Q: A tryptophan sits among the aromatic residues of a helix in this target, a bacterial DUF6876 domain-containing protein. What should a nanobody offer such a site?

The target's sequence: MIDKIKLQAELKHFTGSEQIFYNPLFPKFRYTEGIKFLAQETHCYWLLDFIFINQHCEEIRNTPFQVWKLKVAQDHTATLSVEDGNCNEVKLFKIDYTDFPLEQFDLWFIEGTLILPSEY

The starting nanobody: ELQLVESGGGLVQAGGSLTVSCAASGDISRILLMGWSRQAPGKERELVAEIIDSGRTNYADTVKGRFTISRDNAKNTLYLQMNSLKPEDTAMYYCAAFYEDSSGEGYFHWGQGTQVTVSG

A model of the two together, with the target as the first chain:
Amino acid sequence: MIDKIKLQAELKHFTGSEQIFYNPLFPKFRYTEGIKFLAQETHCYWLLDFIFINQHCEEIRNTPFQVWKLKVAQDHTATLSVEDGNCNEVKLFKIDYTDFPLEQFDLWFIEGTLILPSEY
Amino acid sequence: ELQLVESGGGLVQAGGSLTVSCAASGDISRILLMGWSRQAPGKERELVAEIIDSGRTNYADTVKGRFTISRDNAKNTLYLQMNSLKPEDTAMYYCAAFYEDSSGEGYFHWGQGTQVTVSG
């Protein structure tokens, strides 16, 4: 079981990134040290893949600053939404199961790079 | 709505081989990515292998060289060939898909899982 308090405290330490990473399936897109830490600690590489694959959608691709919001229900269903930088919802997705440990979590996707908001 | 049905799990001796499969059916316009994840008791699901519609693949380091993912597009069926199995490969194996329905709505969906147990 993942310690939510420890995870949230450790995530706050990522305020920038010296290294940049990518998944070979999506060679145009990058993610930061903070995102890599999140993915390793919570096993959420599927979420990174979800965000990257959906860049094929024109209305998402044409949004240069994307706020991805994950909301996890008590029954382990979830919604994932993407908003522009003005809180306008671009698209909403339904996820039938996740064991992601936090009830709400935001990731930002900015011109091809996925980051934690603290890394902006 | 997509249905993902895994099959082919079972009990196998260490060093042995097993193929699991996942048949996709339902209201599917395109399947953008399919993959296998596994979940051992008391642990979170971890990505094992994934394949995108172009045929490119990605594998977890723990299975590279032993496991092969493939997809039969005519049958909408995903396969995982598992060779040189180890007791630590014991887990419930889940198929997942990122797909679009006939209306263009996107979904992430899990199958119900198939159990692989490696003894010895």

A: Every structure and binding verdict here comes from prediction, not measurement. Residues are numbered sequentially along each chain, without an antibody scheme. Each candidate carries edits to the incumbent, the best binder so far, and is compared with it.

Q: Is R56S something I'd regret ordering, binding-wise?

A: Not really; predicted binding is about the same. Arg56, in the binder's CDR2, rests against target Leu25 and hydrogen-bonds to its backbone. Serine only grazes that leucine, so those contacts seem dispensable. The incumbent stays.

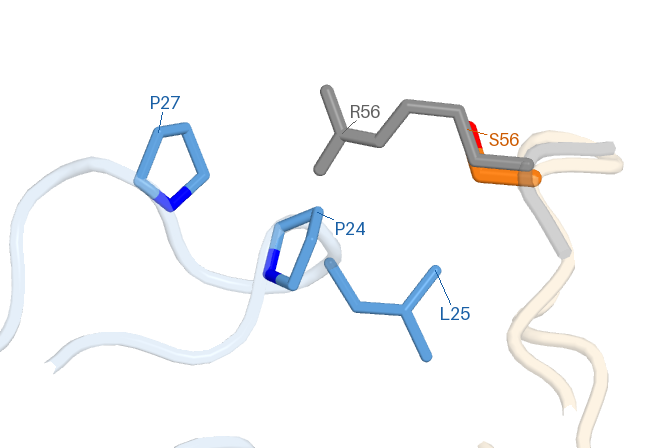
R56S near target Pro24, Leu25 and Pro27, with the old side chain gray, the new one orange and target residues blue. In every panel, a dashed line is a polar contact in that particular model; a bond that most other predictions lack is treated as absent in the text.

Q: Would the binder bind better or worse after L32Y?

A: Far worse, by prediction. Leu32 in CDR1 lies against the target's helical Ile53 and His56. With tyrosine, the binder cannot be placed reliably; perhaps the larger ring has no room there.

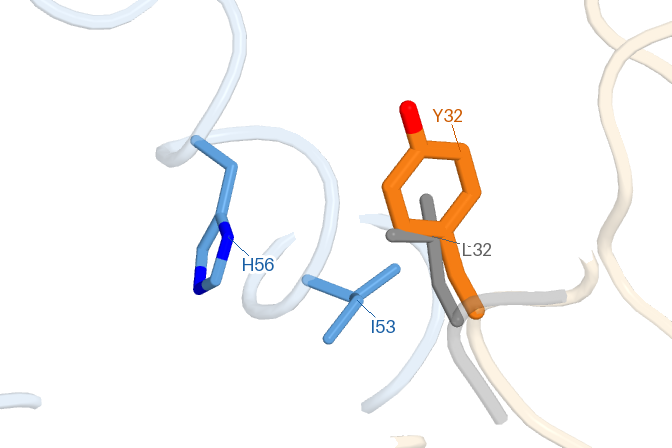
L32Y beside target Ile53 and His56.

Q: Would you expect L33K to loosen the binder's hold?

A: Yes, the modelled hold loosens greatly. Leu33 in CDR1 only brushes target Phe26 and Asp49, yet lysine leaves the binding arrangement uncertain. Burying a charge may cost more than the nearby aspartate repays.

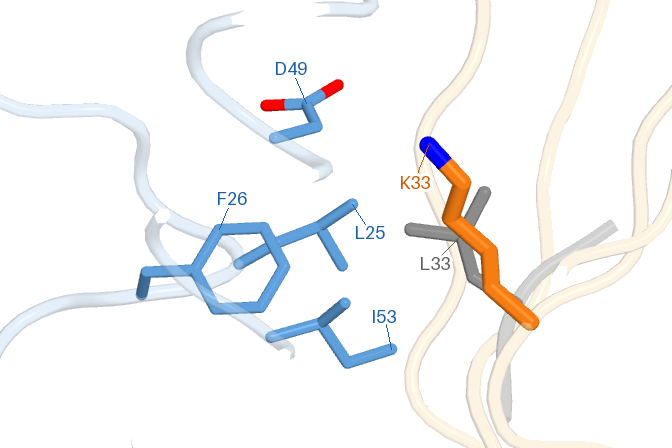
L33K with target Leu25, Phe26, Asp49 and Ile53.

Q: Does Y107E make the binder bind better?

A: No, it is predicted to bind much worse. Tyrosine and glutamate at this CDR3 position both just skim target Lys94, and no salt bridge appears. The contacts don't explain the loss.

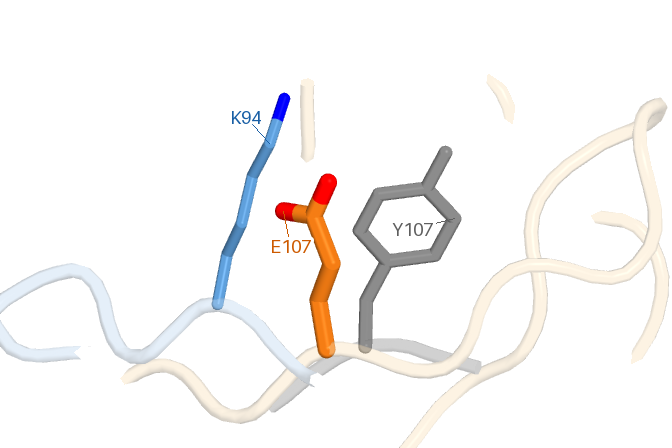
Y107E next to target Lys94.

Q: Does R56V/H109N weaken or strengthen the grip?

A: Neither; the computed grip is essentially unchanged. Val56 keeps contact with target Leu25 without the hydrogen bond, while Asn109 in CDR3 preserves histidine's contact and hydrogen bond with target Asp96. Binder Leu33 also settles against target Asp49. Neither edit is kept.

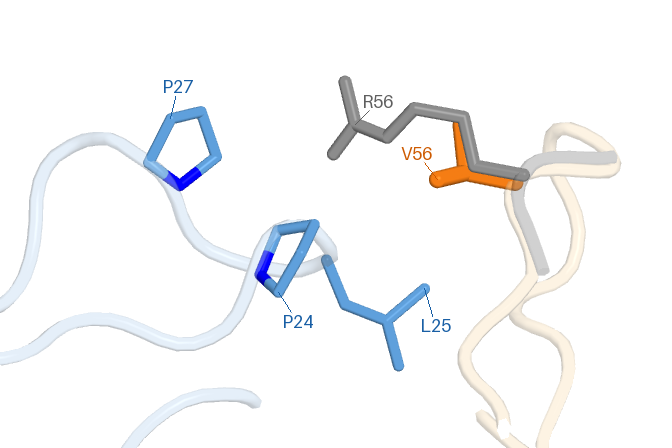
R56V alongside target Pro24, Leu25 and Pro27.

Q: What is the net effect of F108Y?

A: A net loss in predicted binding. Phe108 in CDR3 nestles against target Trp46, Phe50 and Ile95, but tyrosine misses Ile95. Binder Glu44 also loses target Asp99, and binder Glu100 its hydrogen bond to target His56. The hydroxyl probably suits this hydrophobic patch poorly.

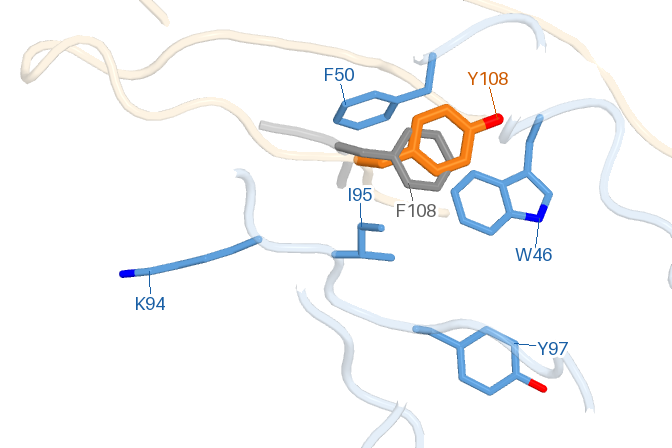
F108Y among target Trp46, Phe50 and Ile95.

Q: Would I regret ordering R56W?

A: Probably; modelled binding gets worse. Tryptophan gives up arginine's hydrogen bond and scarcely reaches target Leu25, while binder Glu44 parts from target Asp99. Serine and valine lose that bond harmlessly, so bulk is the likelier problem.

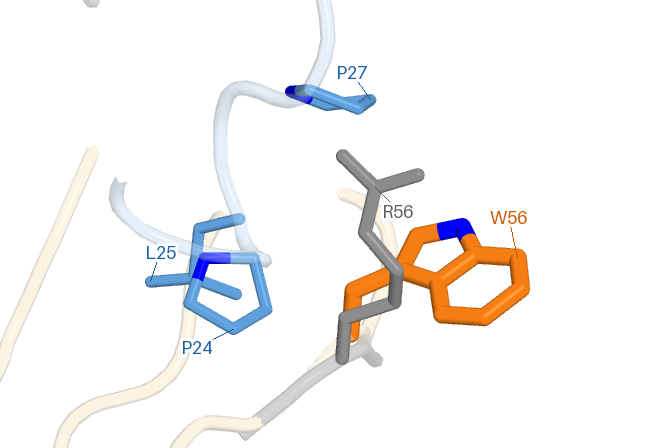
R56W by target Pro24, Leu25 and Pro27.

Q: Is binding better or worse after E50M/N58T?

A: Far worse, the prediction says. In CDR2, Glu50 and Asn58 both touch target Leu25, and Glu50 hydrogen-bonds to target Asn23. Methionine removes a negative charge near target Asp49, which looks attractive, but no dependable complex emerges. Either edit could be responsible.

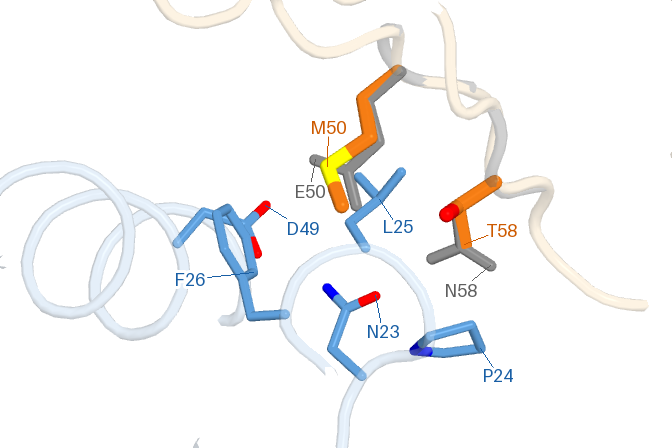
E50M/N58T laid onto the incumbent's pose, near target Asn23, Leu25 and Asp49.

Q: Should F108D loosen the hold?

A: Yes, the expected hold is much looser. The ring that meets target Trp46, Phe50 and Ile95 is gone, and the binder's position becomes uncertain. A short, charged side chain presumably cannot cover that oily surface and is costly to remove from water.

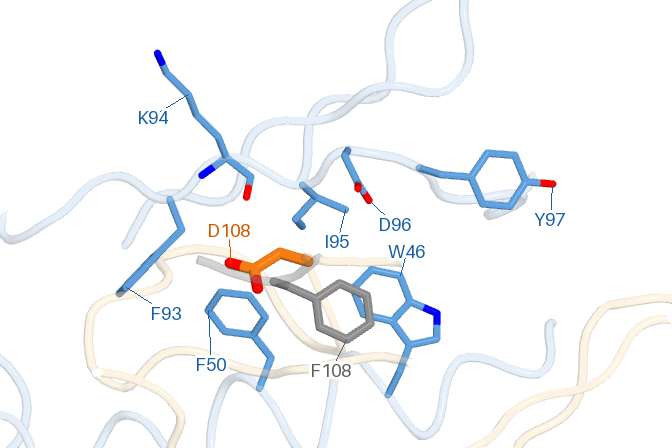
F108D laid onto the incumbent's pose, facing target Trp46, Phe50 and Ile95.

Q: Does I52L/E100Y improve binding?

A: No, computed binding stays about the same. Leu52 in CDR2 keeps target Leu25 and adds Phe26, while Tyr100 in CDR3 leans on target His56 instead of hydrogen-bonding to it. The effects may be small or may cancel. The incumbent stands.

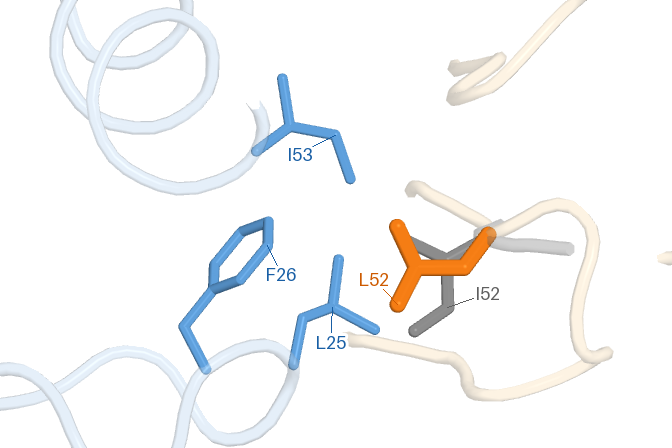
I52L with target Leu25, Phe26 and Ile53.

Q: Is the grip weaker or stronger with E50L/N58T?

A: Much weaker, as modelled. The incumbent's Glu50 and Asn58 engage the target's Asn23–Leu25 stretch, whereas this candidate has no trustworthy placement. Like E50M/N58T, it combines a nonpolar residue 50 with threonine at 58, so the cause remains unresolved.

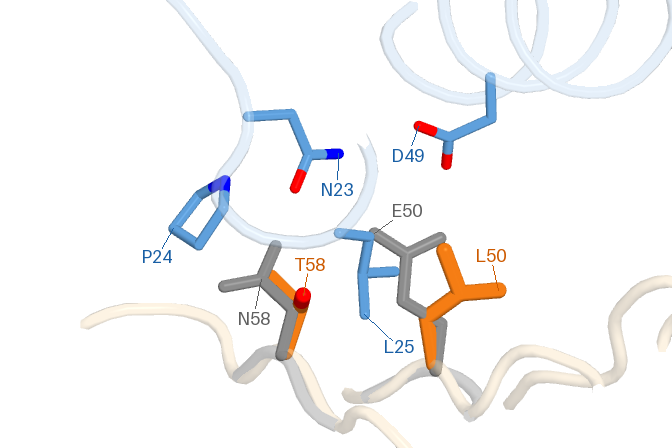
E50L/N58T laid onto the incumbent's pose, beside target Asn23, Leu25 and Asp49.

Q: What is the net effect of N58S alone?

A: A net gain in predicted binding, so this candidate becomes the incumbent. Serine keeps asparagine's contact with target Leu25. Binder Ile52 now reaches target Phe26, and binder Glu50 meets target Asp49 while losing its hydrogen bond to target Asn23. The smaller side chain may let CDR2 settle more comfortably.

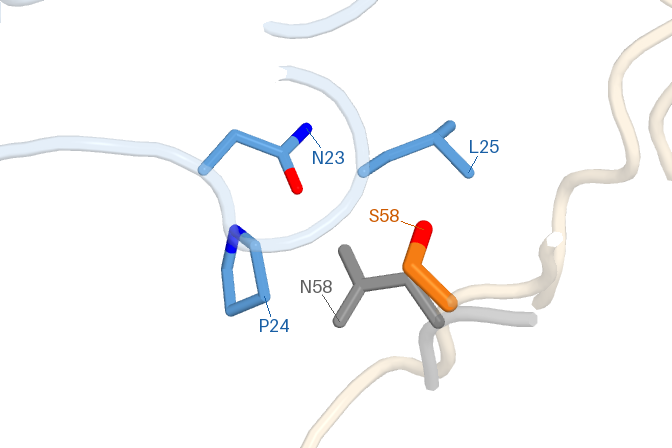
N58S near target Asn23, Pro24 and Leu25.

Q: Is D101S/F108L an order I'd regret?

A: No, predicted binding improves greatly, and both edits carry forward. Like phenylalanine, Leu108 contacts target Trp46, Phe50 and Ile95, with backbone hydrogen bonds to target Lys94 and Asp96. Binder residue 101 has no lasting target contact before or after.

Elsewhere, binder Phe98 gains contact with target Asp49, binder Ile52 leaves target Phe26 and Ile53, and binder His109 sits less snugly on target Asp96. Leucine may fit the patch better, or removing aspartate's charge may help CDR3; this candidate cannot separate the two.

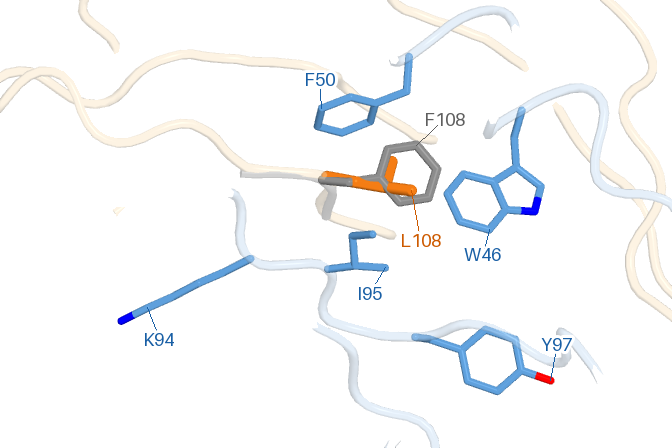
F108L among target Trp46, Phe50 and Ile95.

Q: Would it bind better or worse after R56A/L108I?

A: Far worse, according to the prediction. The incumbent's Arg56 only skims target Pro24, Leu25 and Pro27, and alanine just grazes Leu25. Ile108 retains leucine's contacts, but binder Phe98 loses target Ile53. Since serine is tolerated at 56 in the starting design, isoleucine's branching near the backbone is the likelier cause, though unproven.

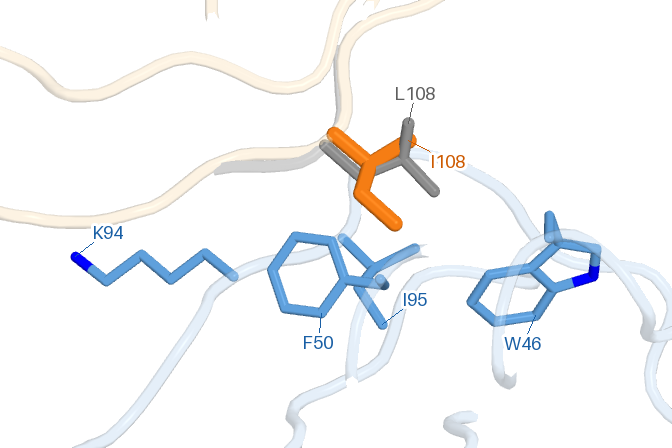
L108I with target Trp46, Phe50, Lys94 and Ile95.

Q: Would you expect I52M/R56I to loosen the hold?

A: Yes, the computed hold loosens sharply. Met52 keeps contact with target Leu25, and Ile56 touches it more fully than arginine does, but the binder's framework Leu47 loses target Tyr45. Crowding around the target loop might shift the binder, though neither edit can be singled out.

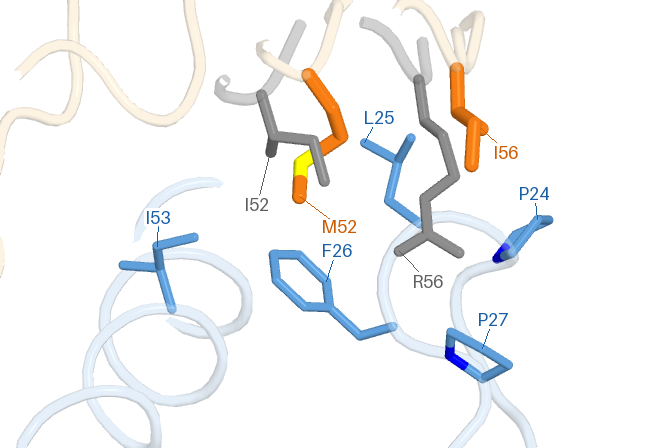
I52M/R56I around target Leu25, Phe26, Pro27 and Ile53.

Q: What is the net effect of giving the incumbent S58N/L108F?

A: A large net loss in predicted binding. Asn58 still touches target Leu25 but lacks the hydrogen bond that the incumbent's Ser58 makes to target Asn23. Phe108 keeps target Trp46 and Phe50, losing Ile95 and the backbone bonds to Lys94 and Asp96. Contacts around target Asp49 rearrange, and binder Leu47 leaves target Tyr45. Both edits restore starting residues, so Ser101 alone apparently cannot sustain the gain.

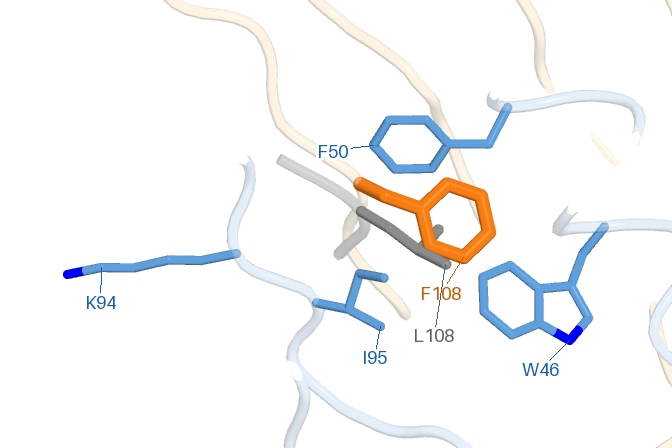
L108F beside target Trp46, Phe50, Lys94 and Ile95.

Q: Which design comes out best overall?

A: The N58S/D101S/F108L nanobody, predicted to bind far better than the start, with a confidently modelled interface.

Its sequence: ELQLVESGGGLVQAGGSLTVSCAASGDISRILLMGWSRQAPGKERELVAEIIDSGRTSYADTVKGRFTISRDNAKNTLYLQMNSLKPEDTAMYYCAAFYESSSGEGYLHWGQGTQVTVSG

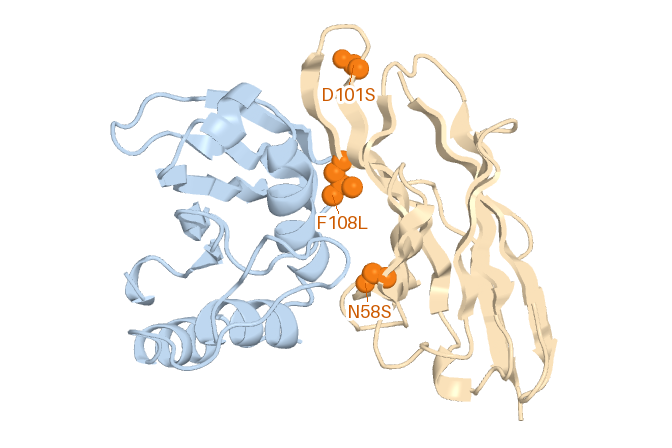
The final complex, with the target pale blue, the binder pale orange and the N58S/D101S/F108L side chains as orange spheres.

Q: What does this target want from a binder?

A: The predictions favor a CDR3 that covers hydrophobic surface and pairs with the target's backbone. Binder position 108 needs a nonpolar side chain against target Trp46, Phe50 and Ile95; the best design uses leucine, together with Ser101. Binder Gly106, Leu108 and Trp110 make backbone hydrogen bonds along the target's Lys94–Tyr97 stretch, and histidine or asparagine at binder 109 can hydrogen-bond to target Asp96.

Around that, binder Phe98 and Leu32 supply nonpolar contact with the target helix, while framework Glu44, Arg45 and Leu47 extend the interface. Facing the target's Asn23 and Leu25, the predictions favor a small, polar serine at binder 58 and an aliphatic residue at 52.

They disfavor aspartate or tyrosine at binder 108, tyrosine at 32, lysine at 33, glutamate at 107 and tryptophan at 56. They also count against R56A/L108I, I52M/R56I and a nonpolar residue 50 combined with Thr58, though that evidence applies only to the pairs.